User: How does a small helical binder hold a site where greasy side chains lie beside acidic residues and exposed backbone? The target is a JAB domain-containing protein from Streptomyces.

Target: MTPQPVTAVLLTAQAARVITTELRTADHTIETGGILLGHHIRDTVTVRHAGTPGPAAVRTPTYFLRDLAHAQALADEAFTTDASVWIGEWHTHPTGPPAPSARDTATYRRLLGDAELGFHSIVALILAYRGGRWTESAWTCHGQCVTPVELTNSLVDKPL

Starting minibinder: MKVSEKYVKLFREVMEEKLEKNGEYTEEKLEEAVEAFKKRYEEVGSVVEASNEIMQEFSKKPGAALIVLRYLNYLLQ

Co-folded model of the target and the binder:
């Protein structure tokens, strides 16, 4: 059964804390990121768990390749805890806009265009560093469309 | 339709790592899981669905197979 297109993304407090902790501690001149795990129910994606890069990640100012063993361990724990599944990714743009890059977009389209794979939508949270501040944006890709989507529980305006 | 060899290779990698991490690995169990994955794909037509179902059947500590993430990483390299 193909899920509905995503129109809203909800971050839980625990997922938001992982991301904001990484943003605070990481070198903002190179990319960081991780996987997003949760549930896609009807037109809403709830992000229950977020990953960090892991020790084997490749990170540059313009490129982020996640540590697969680190990501797998998080995904196993999340599934055991609340049946969360992989729903997307987050990463930073040290100098780029708060939107998926051309590389990001091409990759998402390739994944979603592969009918054999059976993967129908992806959520991307992009955080751009501009003027000493993080600007966040949420995106969904379904079919060939990469579309901004409403994000509840904003990362950049959270108290504390 | 038969599943493409690229997805057989990806599933084998994920399943092997899972079985090794959990202390369940034998070559026989891995090959049984791979054959089950191929058969299940023919039934459901989805690598994501088939891989997750077989991971859950063949591991004492079930989890997501993460085939999509592994394919994503492959595409980025």
């Amino acid at each position: 059964m193909t899920p509905q297109p995503v129109t809203a993304v909800l971050l839980t407090a625990q997922a938001a804390r992982v991301i904001t902790t990484e943003l605070r501690t990481a070198d903002h001149t190179i990319e960081t990121g991780g996987i997003l795990l949760g549930h896609h129910i009807r037109d809403t994606v709830t992000v229950r768990h977020a990953g960090t890069p892991g020790p084997a990640a490749v990170r540059t100012p313009t490129y982020f390749l996640r540590d697969l063993a680190h990501a797998q361990a998080l995904a196993d724990e999340a599934f055991t805890t609340d049946a969360s599944v992989w729903i997307g990714e987050w990463h930073t743009h040290p100098t780029g806009p708060p939107a998926p890059s051309a590389r990001d977009t091409a990759t998402y389209r390739r994944l979603l265009g592969d009918a054999e794979l059976g993967f129908h939508s992806i959520v991307a949270l992009i955080l751009a560093y501009r003027g000493g501040r993080w600007t966040e944006s949420a995106w969904t890709c379904h079919g060939q469309c990469v579309t901004p989507v409403e994000l509840t529980n904003s990362l950049v305006d959270k108290p504390l | 339709m038969k599943v493409s060899e690229k997805y057989v290779k990806l599933f084998r990698e994920v399943m092997e790592e899972k079985l090794e991490k959990n202390g369940e690995y034998t070559e026989e169990k891995l090959e049984e899981a791979v054959e089950a994955f191929k058969k299940r794909y023919e039934e459901v037509g989805s690598v994501v669905e088939a891989s997750n179902e077989i991971m859950q059947e063949f591991s004492k500590k079930p989890g997501a197979a993460l085939i999509v993430l592994r394919y994503l990483n492959y595409l980025l390299q």

Expert: It must cover nonpolar surface while giving polar groups partners to replace water. All structures and binding changes here are computed, not measured. Each variant is compared with the reference, the best design so far. Replacements are in the binder; three-letter names denote target residues unless marked otherwise.

User: Take valine 47 to serine, leucine 69 to phenylalanine and asparagine 73 to proline. Valine touches Glu116 and Leu117; leucine, Ile35, Arg66, Leu68 and Trp86; asparagine, Leu65, Arg66 and Leu68.

Expert: This is predicted to impair binding greatly. Serine loses Leu117, phenylalanine keeps only Ile35 and Trp86, and proline only Leu68. Proline, lacking a backbone NH, may also disturb the helix.

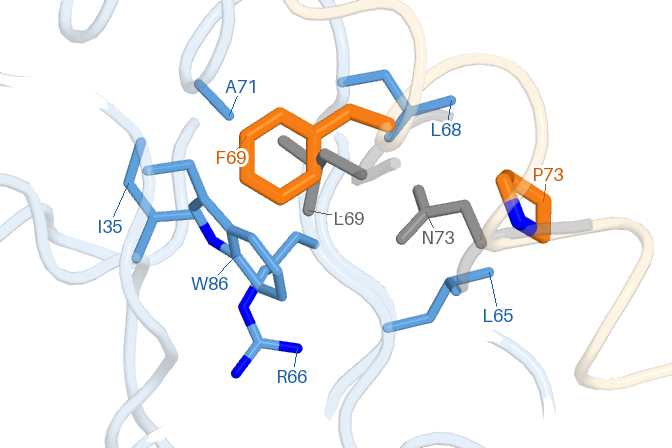
Leucine 69 to phenylalanine and asparagine 73 to proline near Leu68 and Trp86, with old side chains gray, new ones orange and target residues blue. These views use one predicted model apiece and draw its polar contacts as dashes; the description keeps to bonds found in a majority of the models.

User: What about leucine 66 to glutamate, leucine 69 to histidine and arginine 70 to isoleucine? Leucine 66 meets Gln72, Ala75 and Trp86; leucine 69, Ile35 and Trp86; arginine, Leu68.

Expert: The variant ranks worse. The binder shifts, histidine's backbone hydrogen-bonds to Gln72, and the other two make little contact. Polar groups probably cover Trp86 poorly.

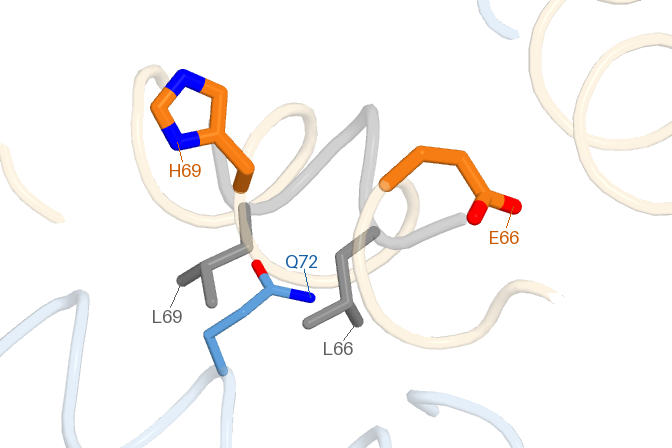
Leucine 69 to histidine and leucine 66 to glutamate near Gln72, with the old binder overlaid on the new pose.

User: And serine 4 to threonine, valine 47 to alanine and proline 62 to alanine? Serine hydrogen-bonds to Glu116, valine pairs with the Glu116–Leu117 backbone, and proline grazes Phe79.

Expert: A large loss of affinity is expected. Those hydrogen bonds survive, but alanine 47 no longer rests against Glu116, and binder Asn73 loses its bond to the Arg66 side chain. These small changes hardly explain the size.

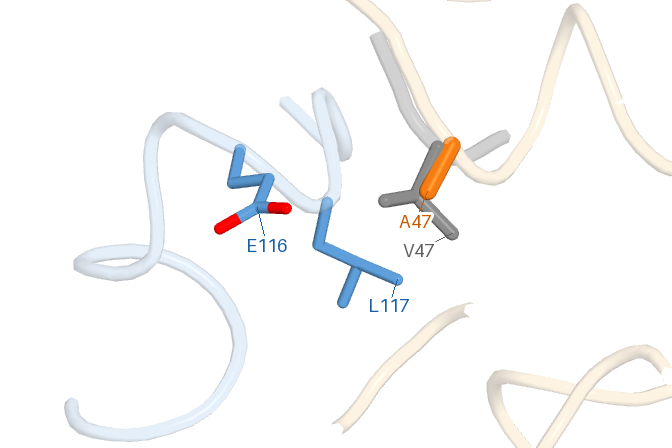
Valine 47 to alanine beside Glu116 and Leu117.

User: Consider valine 47 to isoleucine, tyrosine 71 to phenylalanine and leucine 72 to lysine. Valine touches Glu116 and Leu117; tyrosine, Leu111; leucine, Trp86, Thr107 and Leu111.

Expert: Together they are computed to be strongly unfavorable. Isoleucine keeps valine's contacts and phenylalanine adds Leu117, but lysine finds no lasting partner. Its charge likely suits this nonpolar patch badly.

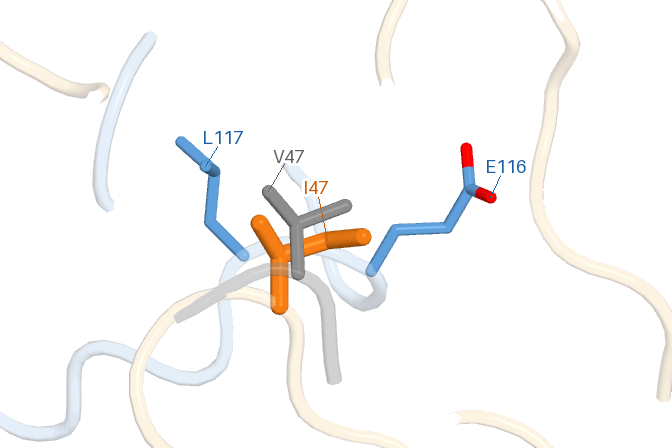
Valine 47 to isoleucine beside Glu116 and Leu117.

User: How about lysine 2 to glutamine, leucine 66 to valine and leucine 72 to alanine? Lysine skims Glu116, while both leucines reach Trp86.

Expert: These are predicted to improve binding, and all enter the reference. Valine keeps only Gln72 and alanine only Leu111, but binder Ala64 gains Phe79, Arg70 of the binder hydrogen-bonds to Gln72, and binder Leu76 reaches Thr107. Less bulk may let the helix settle better.

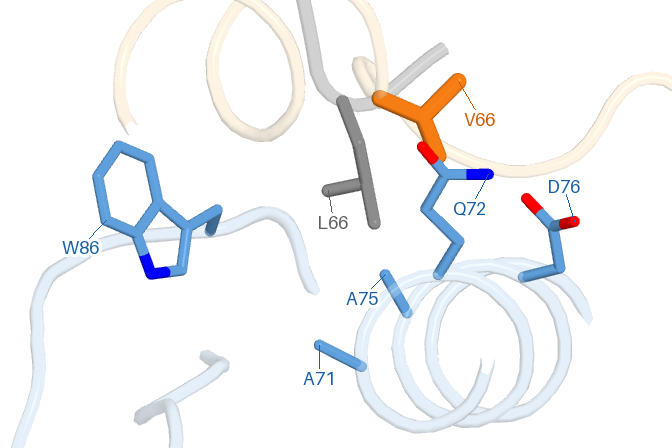
Leucine 66 to valine near Gln72, Ala75 and Trp86.

User: Next, lysine 6 to arginine, lysine 18 to tyrosine and arginine 70 to aspartate? The lysines form salt bridges with Asp114 and Asp76; arginine contacts Leu68 and Gln72.

Expert: That ranks far worse. Tyrosine hydrogen-bonds to Gln72 and Asp76, but both salt bridges vanish and aspartate only brushes Leu68. Losing positive charge near acidic residues is a plausible cost.

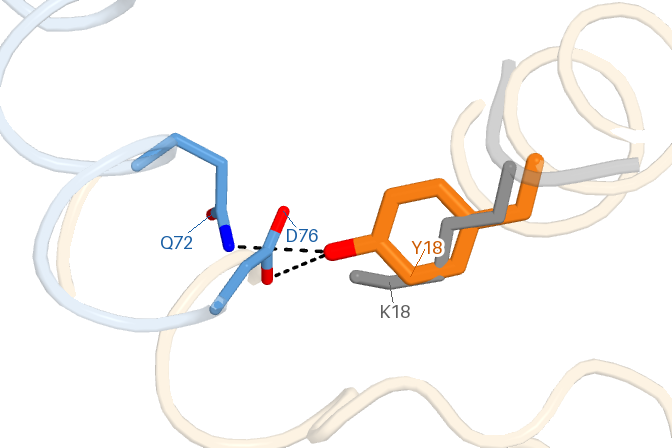
Lysine 18 to tyrosine beside Gln72 and Asp76.

User: Take tyrosine 7 to asparagine, tyrosine 41 to proline and glutamine 77 to histidine. Tyrosine 7 contacts Asp114, Glu116 and Leu117; tyrosine 41, Glu116; glutamine just grazes Leu65.

Expert: They are expected to hurt badly. No reliable placement emerges, so the new contacts are unknown. Removing both rings from the acidic loop, with proline entering a helix, could be responsible.

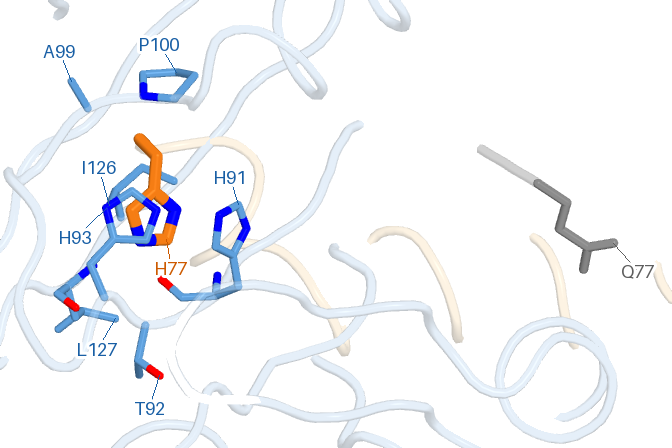
Glutamine 77 to histidine near His91 and His93, with the variant overlaid on the earlier design's pose.

User: What of serine 4 to arginine, leucine 69 to methionine and asparagine 73 to glutamine? Serine bonds to Glu116; leucine touches Ile35, Gln72 and Trp86; asparagine, Leu68.

Expert: Predicted binding is greatly impaired. Yet arginine forms salt bridges with Asp114 and Glu116, methionine adds Arg66, Leu68 and Ala71, and glutamine gains Leu65. Although binder Arg70 loses Gln72, the contacts offer no clear explanation.

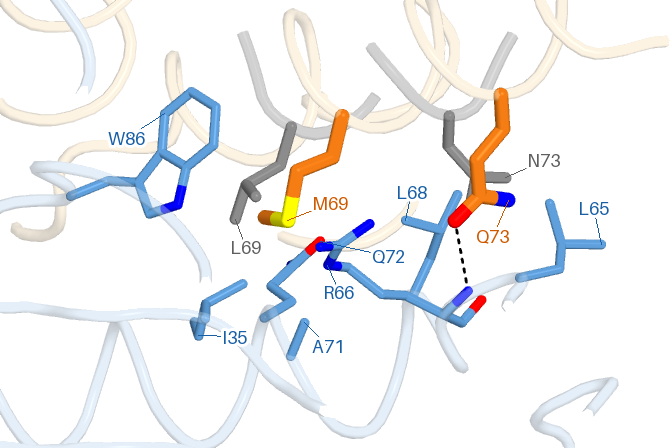
Leucine 69 to methionine and asparagine 73 to glutamine near Leu65, Leu68 and Trp86.

User: Suppose arginine 70 to isoleucine, asparagine 73 to aspartate and leucine 75 to isoleucine. Arginine contacts Leu68 and Gln72; asparagine, Leu68; leucine, Thr107, Arg110 and Leu111.

Expert: This is expected to reduce affinity. The binder moves, isoleucine 70 meets Leu117, isoleucine 75 keeps only Thr107, and aspartate has no stable contact. A carboxylate probably sits poorly beside Leu68.

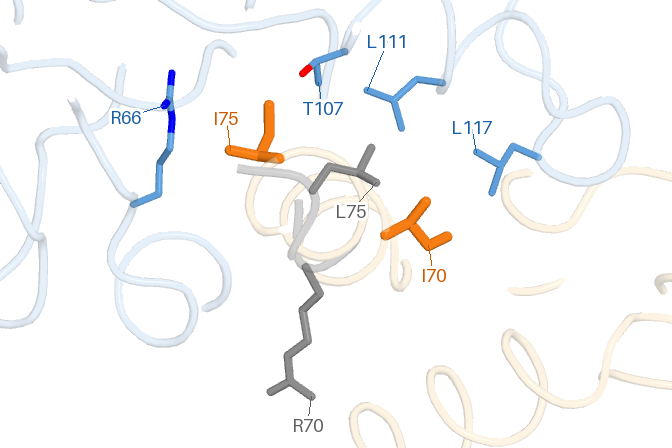
Leucine 75 to isoleucine and arginine 70 to isoleucine with Thr107 and Leu117, the old binder overlaid on the new pose.

User: And valine 48 to tyrosine, valine 66 to threonine and asparagine 73 to tyrosine? They touch Leu117, Gln72 and Leu68, respectively.

Expert: The combination is expected to enhance affinity and becomes the reference. Tyrosine 48 keeps the backbone bond to Leu117 and lies against Phe119, threonine hydrogen-bonds to Gln72, and tyrosine 73 spans Leu65 and Leu68. Rings on nonpolar surface and a hydroxyl beside an amide may all contribute.

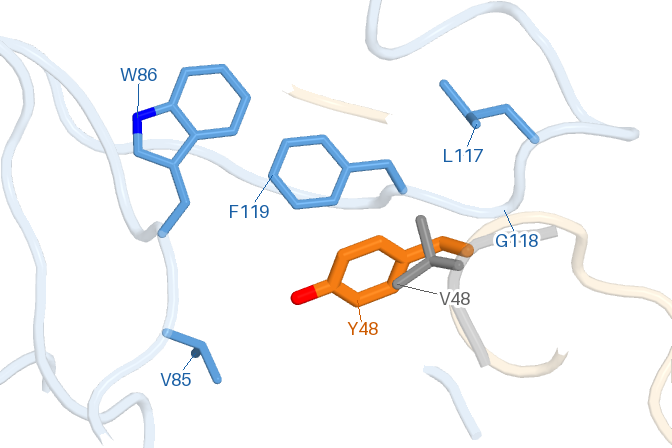
Valine 48 to tyrosine near Leu117 and Phe119.

User: How do tyrosine 41 to tryptophan, serine 46 to alanine and tyrosine 73 to phenylalanine fare? Tyrosine 41 touches Glu116; serine bonds to the Leu117 backbone; tyrosine 73 covers Leu65 and Leu68.

Expert: They rank much worse. Tryptophan retains Glu116, but alanine cannot make serine's bond, and phenylalanine trades Leu65 for Arg66 and Asp67. The missing hydroxyls may matter.

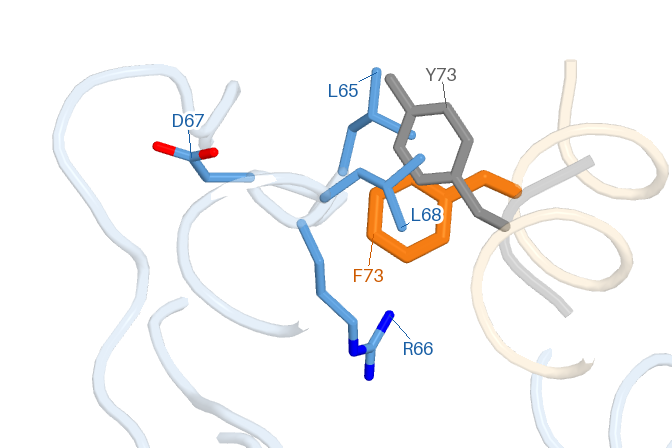
Tyrosine 73 to phenylalanine beside Leu65, Arg66, Asp67 and Leu68.

User: Consider tyrosine 41 to leucine, glycine 63 to phenylalanine and alanine 72 to valine. Tyrosine meets Glu116; glycine skims Asp76 and Phe79; alanine touches Trp86 and Leu111.

Expert: The computed effect is very unfavorable. Leucine nearly loses Glu116, phenylalanine meets Asp76, and valine gains no partner. Replacing glycine might strain its loop, and valine might crowd the helix.

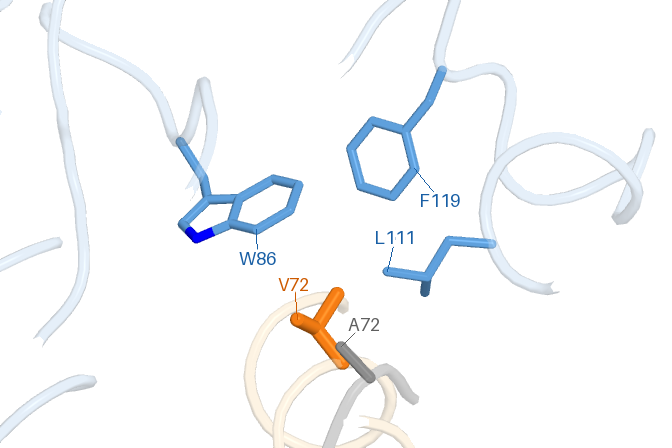
Alanine 72 to valine near Trp86 and Leu111.

User: What about valine 47 to asparagine, glycine 63 to phenylalanine and valine 68 to tyrosine? Valine 47 holds Glu116 and Leu117; glycine grazes Phe79; valine 68 touches Trp86 and Phe119.

Expert: Binding is predicted to be severely impaired, and the binder's position is uncertain. Tyrosine may be too large for the space beside Trp86, though no contacts can confirm that.

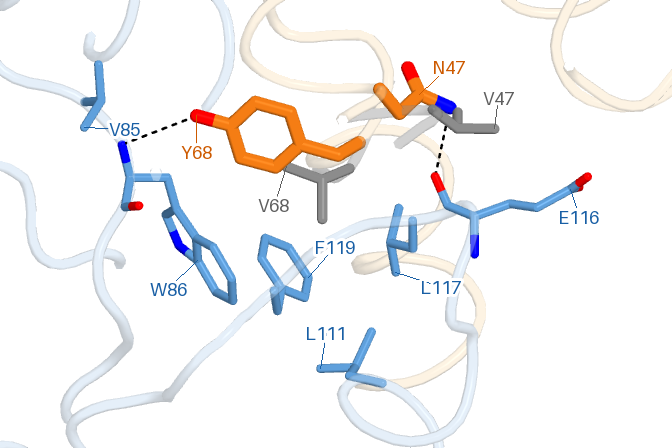
Valine 68 to tyrosine and valine 47 to asparagine with Trp86, Leu117 and Phe119.

User: Take tyrosine 71 to serine, tyrosine 73 to leucine and leucine 76 to aspartate. Tyrosine 71 contacts Leu111, Asp114 and Leu117; tyrosine 73, Leu65 and Leu68; leucine, Tyr63, Leu65 and Thr107.

Expert: These are expected to hurt. Serine scarcely reaches Leu111, leucine 73 swaps Leu65 for Arg66, and aspartate holds nothing consistently. Reduced nonpolar coverage is the likely cause.

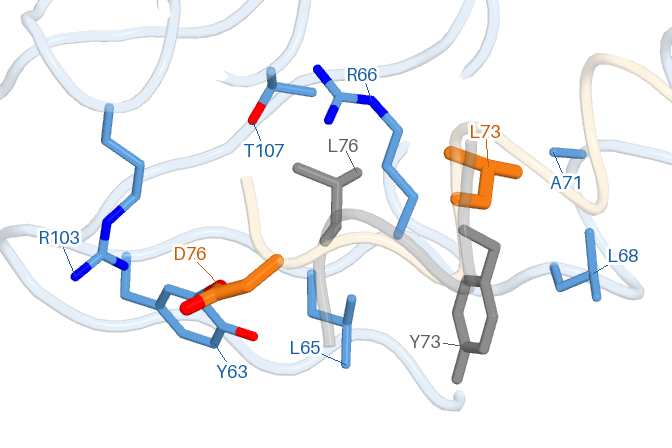
Tyrosine 73 to leucine and leucine 76 to aspartate near Tyr63, Leu65 and Leu68.

User: And tyrosine 48 to tryptophan, leucine 69 to methionine and leucine 75 to phenylalanine? Tyrosine contacts Leu117 and Phe119; leucine 69, Gln72 and Trp86; leucine 75, Arg110 and Leu111.

Expert: This variant ranks worse. Tryptophan keeps tyrosine's partners, methionine adds Ile35 and Ala71, and phenylalanine trades Leu111 for Thr107. Binder Leu76 loses Tyr63 and Leu65, suggesting that added bulk displaces the helix end.

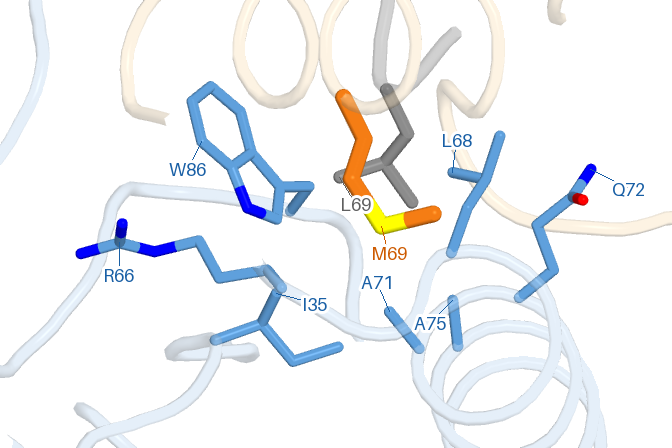
Leucine 69 to methionine near Ile35, Ala71, Gln72 and Trp86.

User: Next, threonine 66 to leucine, alanine 72 to leucine and tyrosine 73 to glutamine? Threonine bonds to Gln72; alanine touches Trp86 and Leu111; tyrosine, Leu65 and Leu68.

Expert: Reduced affinity is predicted. Leucine 66 reaches Ala71, Ala75 and Trp86 but forfeits the hydrogen bond, leucine 72 exchanges Trp86 for Thr107, and glutamine adds the Arg66 backbone. Smaller residues at 66 and 72 again seem to fit better.

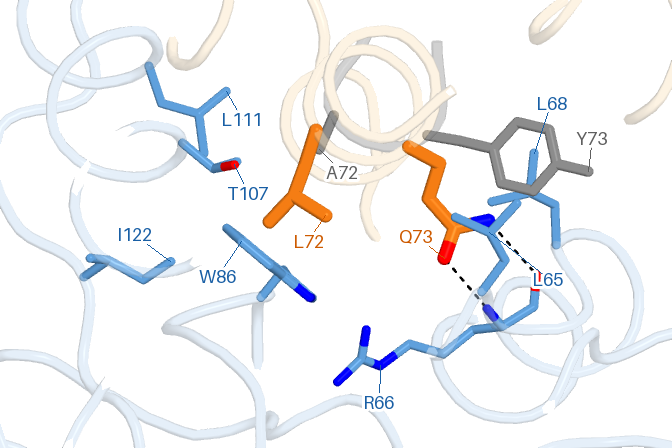
Tyrosine 73 to glutamine and alanine 72 to leucine near Leu65, Arg66 and Leu111.

User: What of tyrosine 48 to isoleucine, leucine 69 to lysine and arginine 70 to glycine? Tyrosine contacts Leu117 and Phe119; leucine, Gln72 and Trp86; arginine, Leu68.

Expert: They are computed to be highly unfavorable. The binder shifts; isoleucine retains both partners, but lysine leaves Trp86 and glycine has no lasting contact. Charge at 69 and a flexible glycine probably loosen this helix's grip.

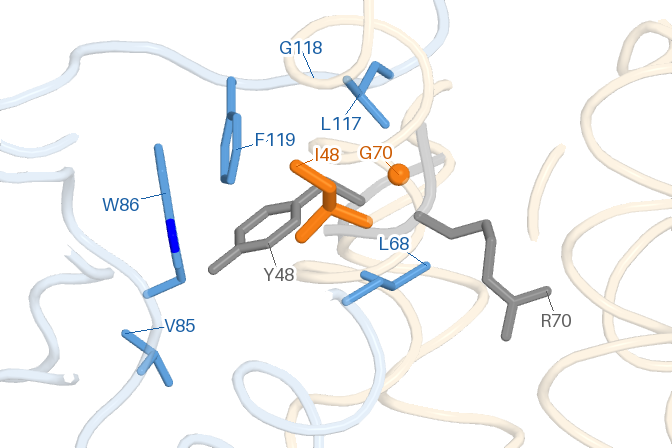
Tyrosine 48 to isoleucine and arginine 70 to glycine with Leu68, Leu117 and Phe119.

User: Consider glycine 45 to aspartate, alanine 64 to serine and valine 68 to threonine. Glycine skims Ala115 and Glu116; alanine contacts Gln72, Phe79 and Val85; valine, Trp86 and Phe119.

Expert: The set is predicted to impair binding. Aspartate stays peripheral, serine loses the backbone bond to Gln72, and threonine adds Leu117. Burying hydroxyls among nonpolar residues may be costly.

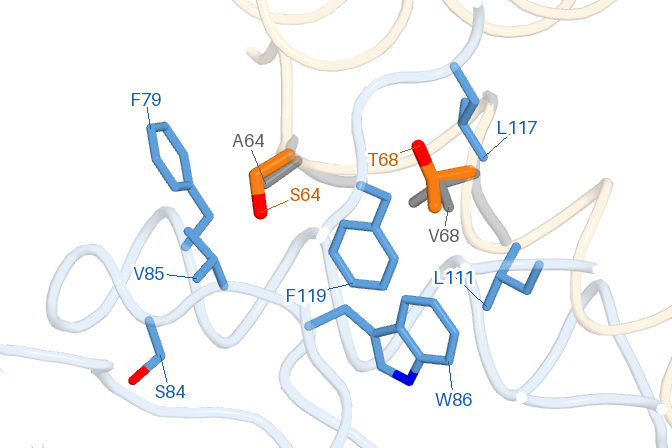
Alanine 64 to serine and valine 68 to threonine near Phe79, Val85 and Trp86.

User: How about tyrosine 7 to phenylalanine, glutamine 56 to tyrosine and leucine 75 to isoleucine? Tyrosine bonds to Asp114 and touches Glu116 and Leu117; glutamine meets Phe79; leucine, Arg110 and Leu111.

Expert: That ranks worse. All three keep their neighbors, but phenylalanine cannot hydrogen-bond to Asp114, and binder Thr66 loses its bond to Gln72. Either loss could contribute.

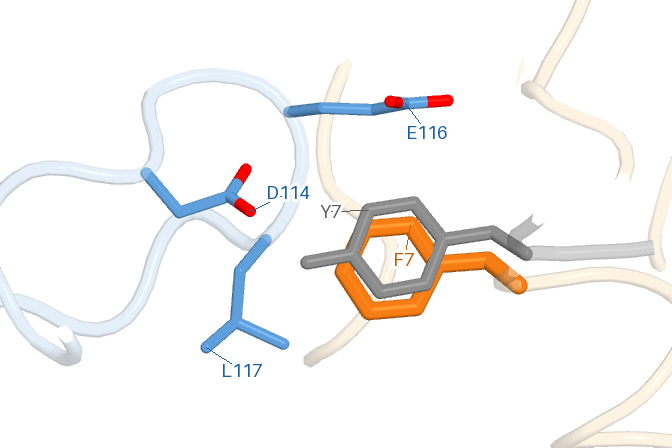
Tyrosine 7 to phenylalanine beside Asp114, Glu116 and Leu117.

User: Which design is best overall, and what does this target want?

Expert: The current reference ranks far better than the start, with a confidently predicted interface. It carries lysine 2 to glutamine, valine 48 to tyrosine, leucine 66 to threonine, leucine 72 to alanine and asparagine 73 to tyrosine.

Final sequence: MQVSEKYVKLFREVMEEKLEKNGEYTEEKLEEAVEAFKKRYEEVGSVYEASNEIMQEFSKKPGAATIVLRYAYYLLQ

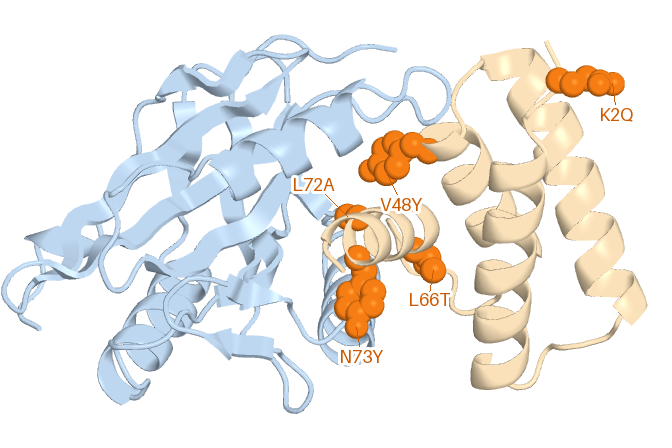
The final complex, target pale blue and binder pale orange, with side chains that differ from the start as orange spheres.

Because replacements come in groups, individual preferences remain inferences. Along the target's Asp114–Phe119 loop, the predictions favor backbone pairing through binder Val47 and Tyr48, hydroxyls from binder Ser4, Tyr7 and Ser46, and a ring from binder Tyr41. Lysines at binder positions 6 and 18 complement Asp114 and Asp76.

On the binder's last helix, they favor a small polar residue at 66 for Gln72; valine at 68, leucine at 69 and alanine at 72 around Trp86; tyrosines at 71 and 73 against the target's leucines; and leucines at 75 and 76. They disfavor charge at 69, 72, 73 or 76, extra bulk at 68 or 72, proline or glycine within helices, and replacing binder Val47.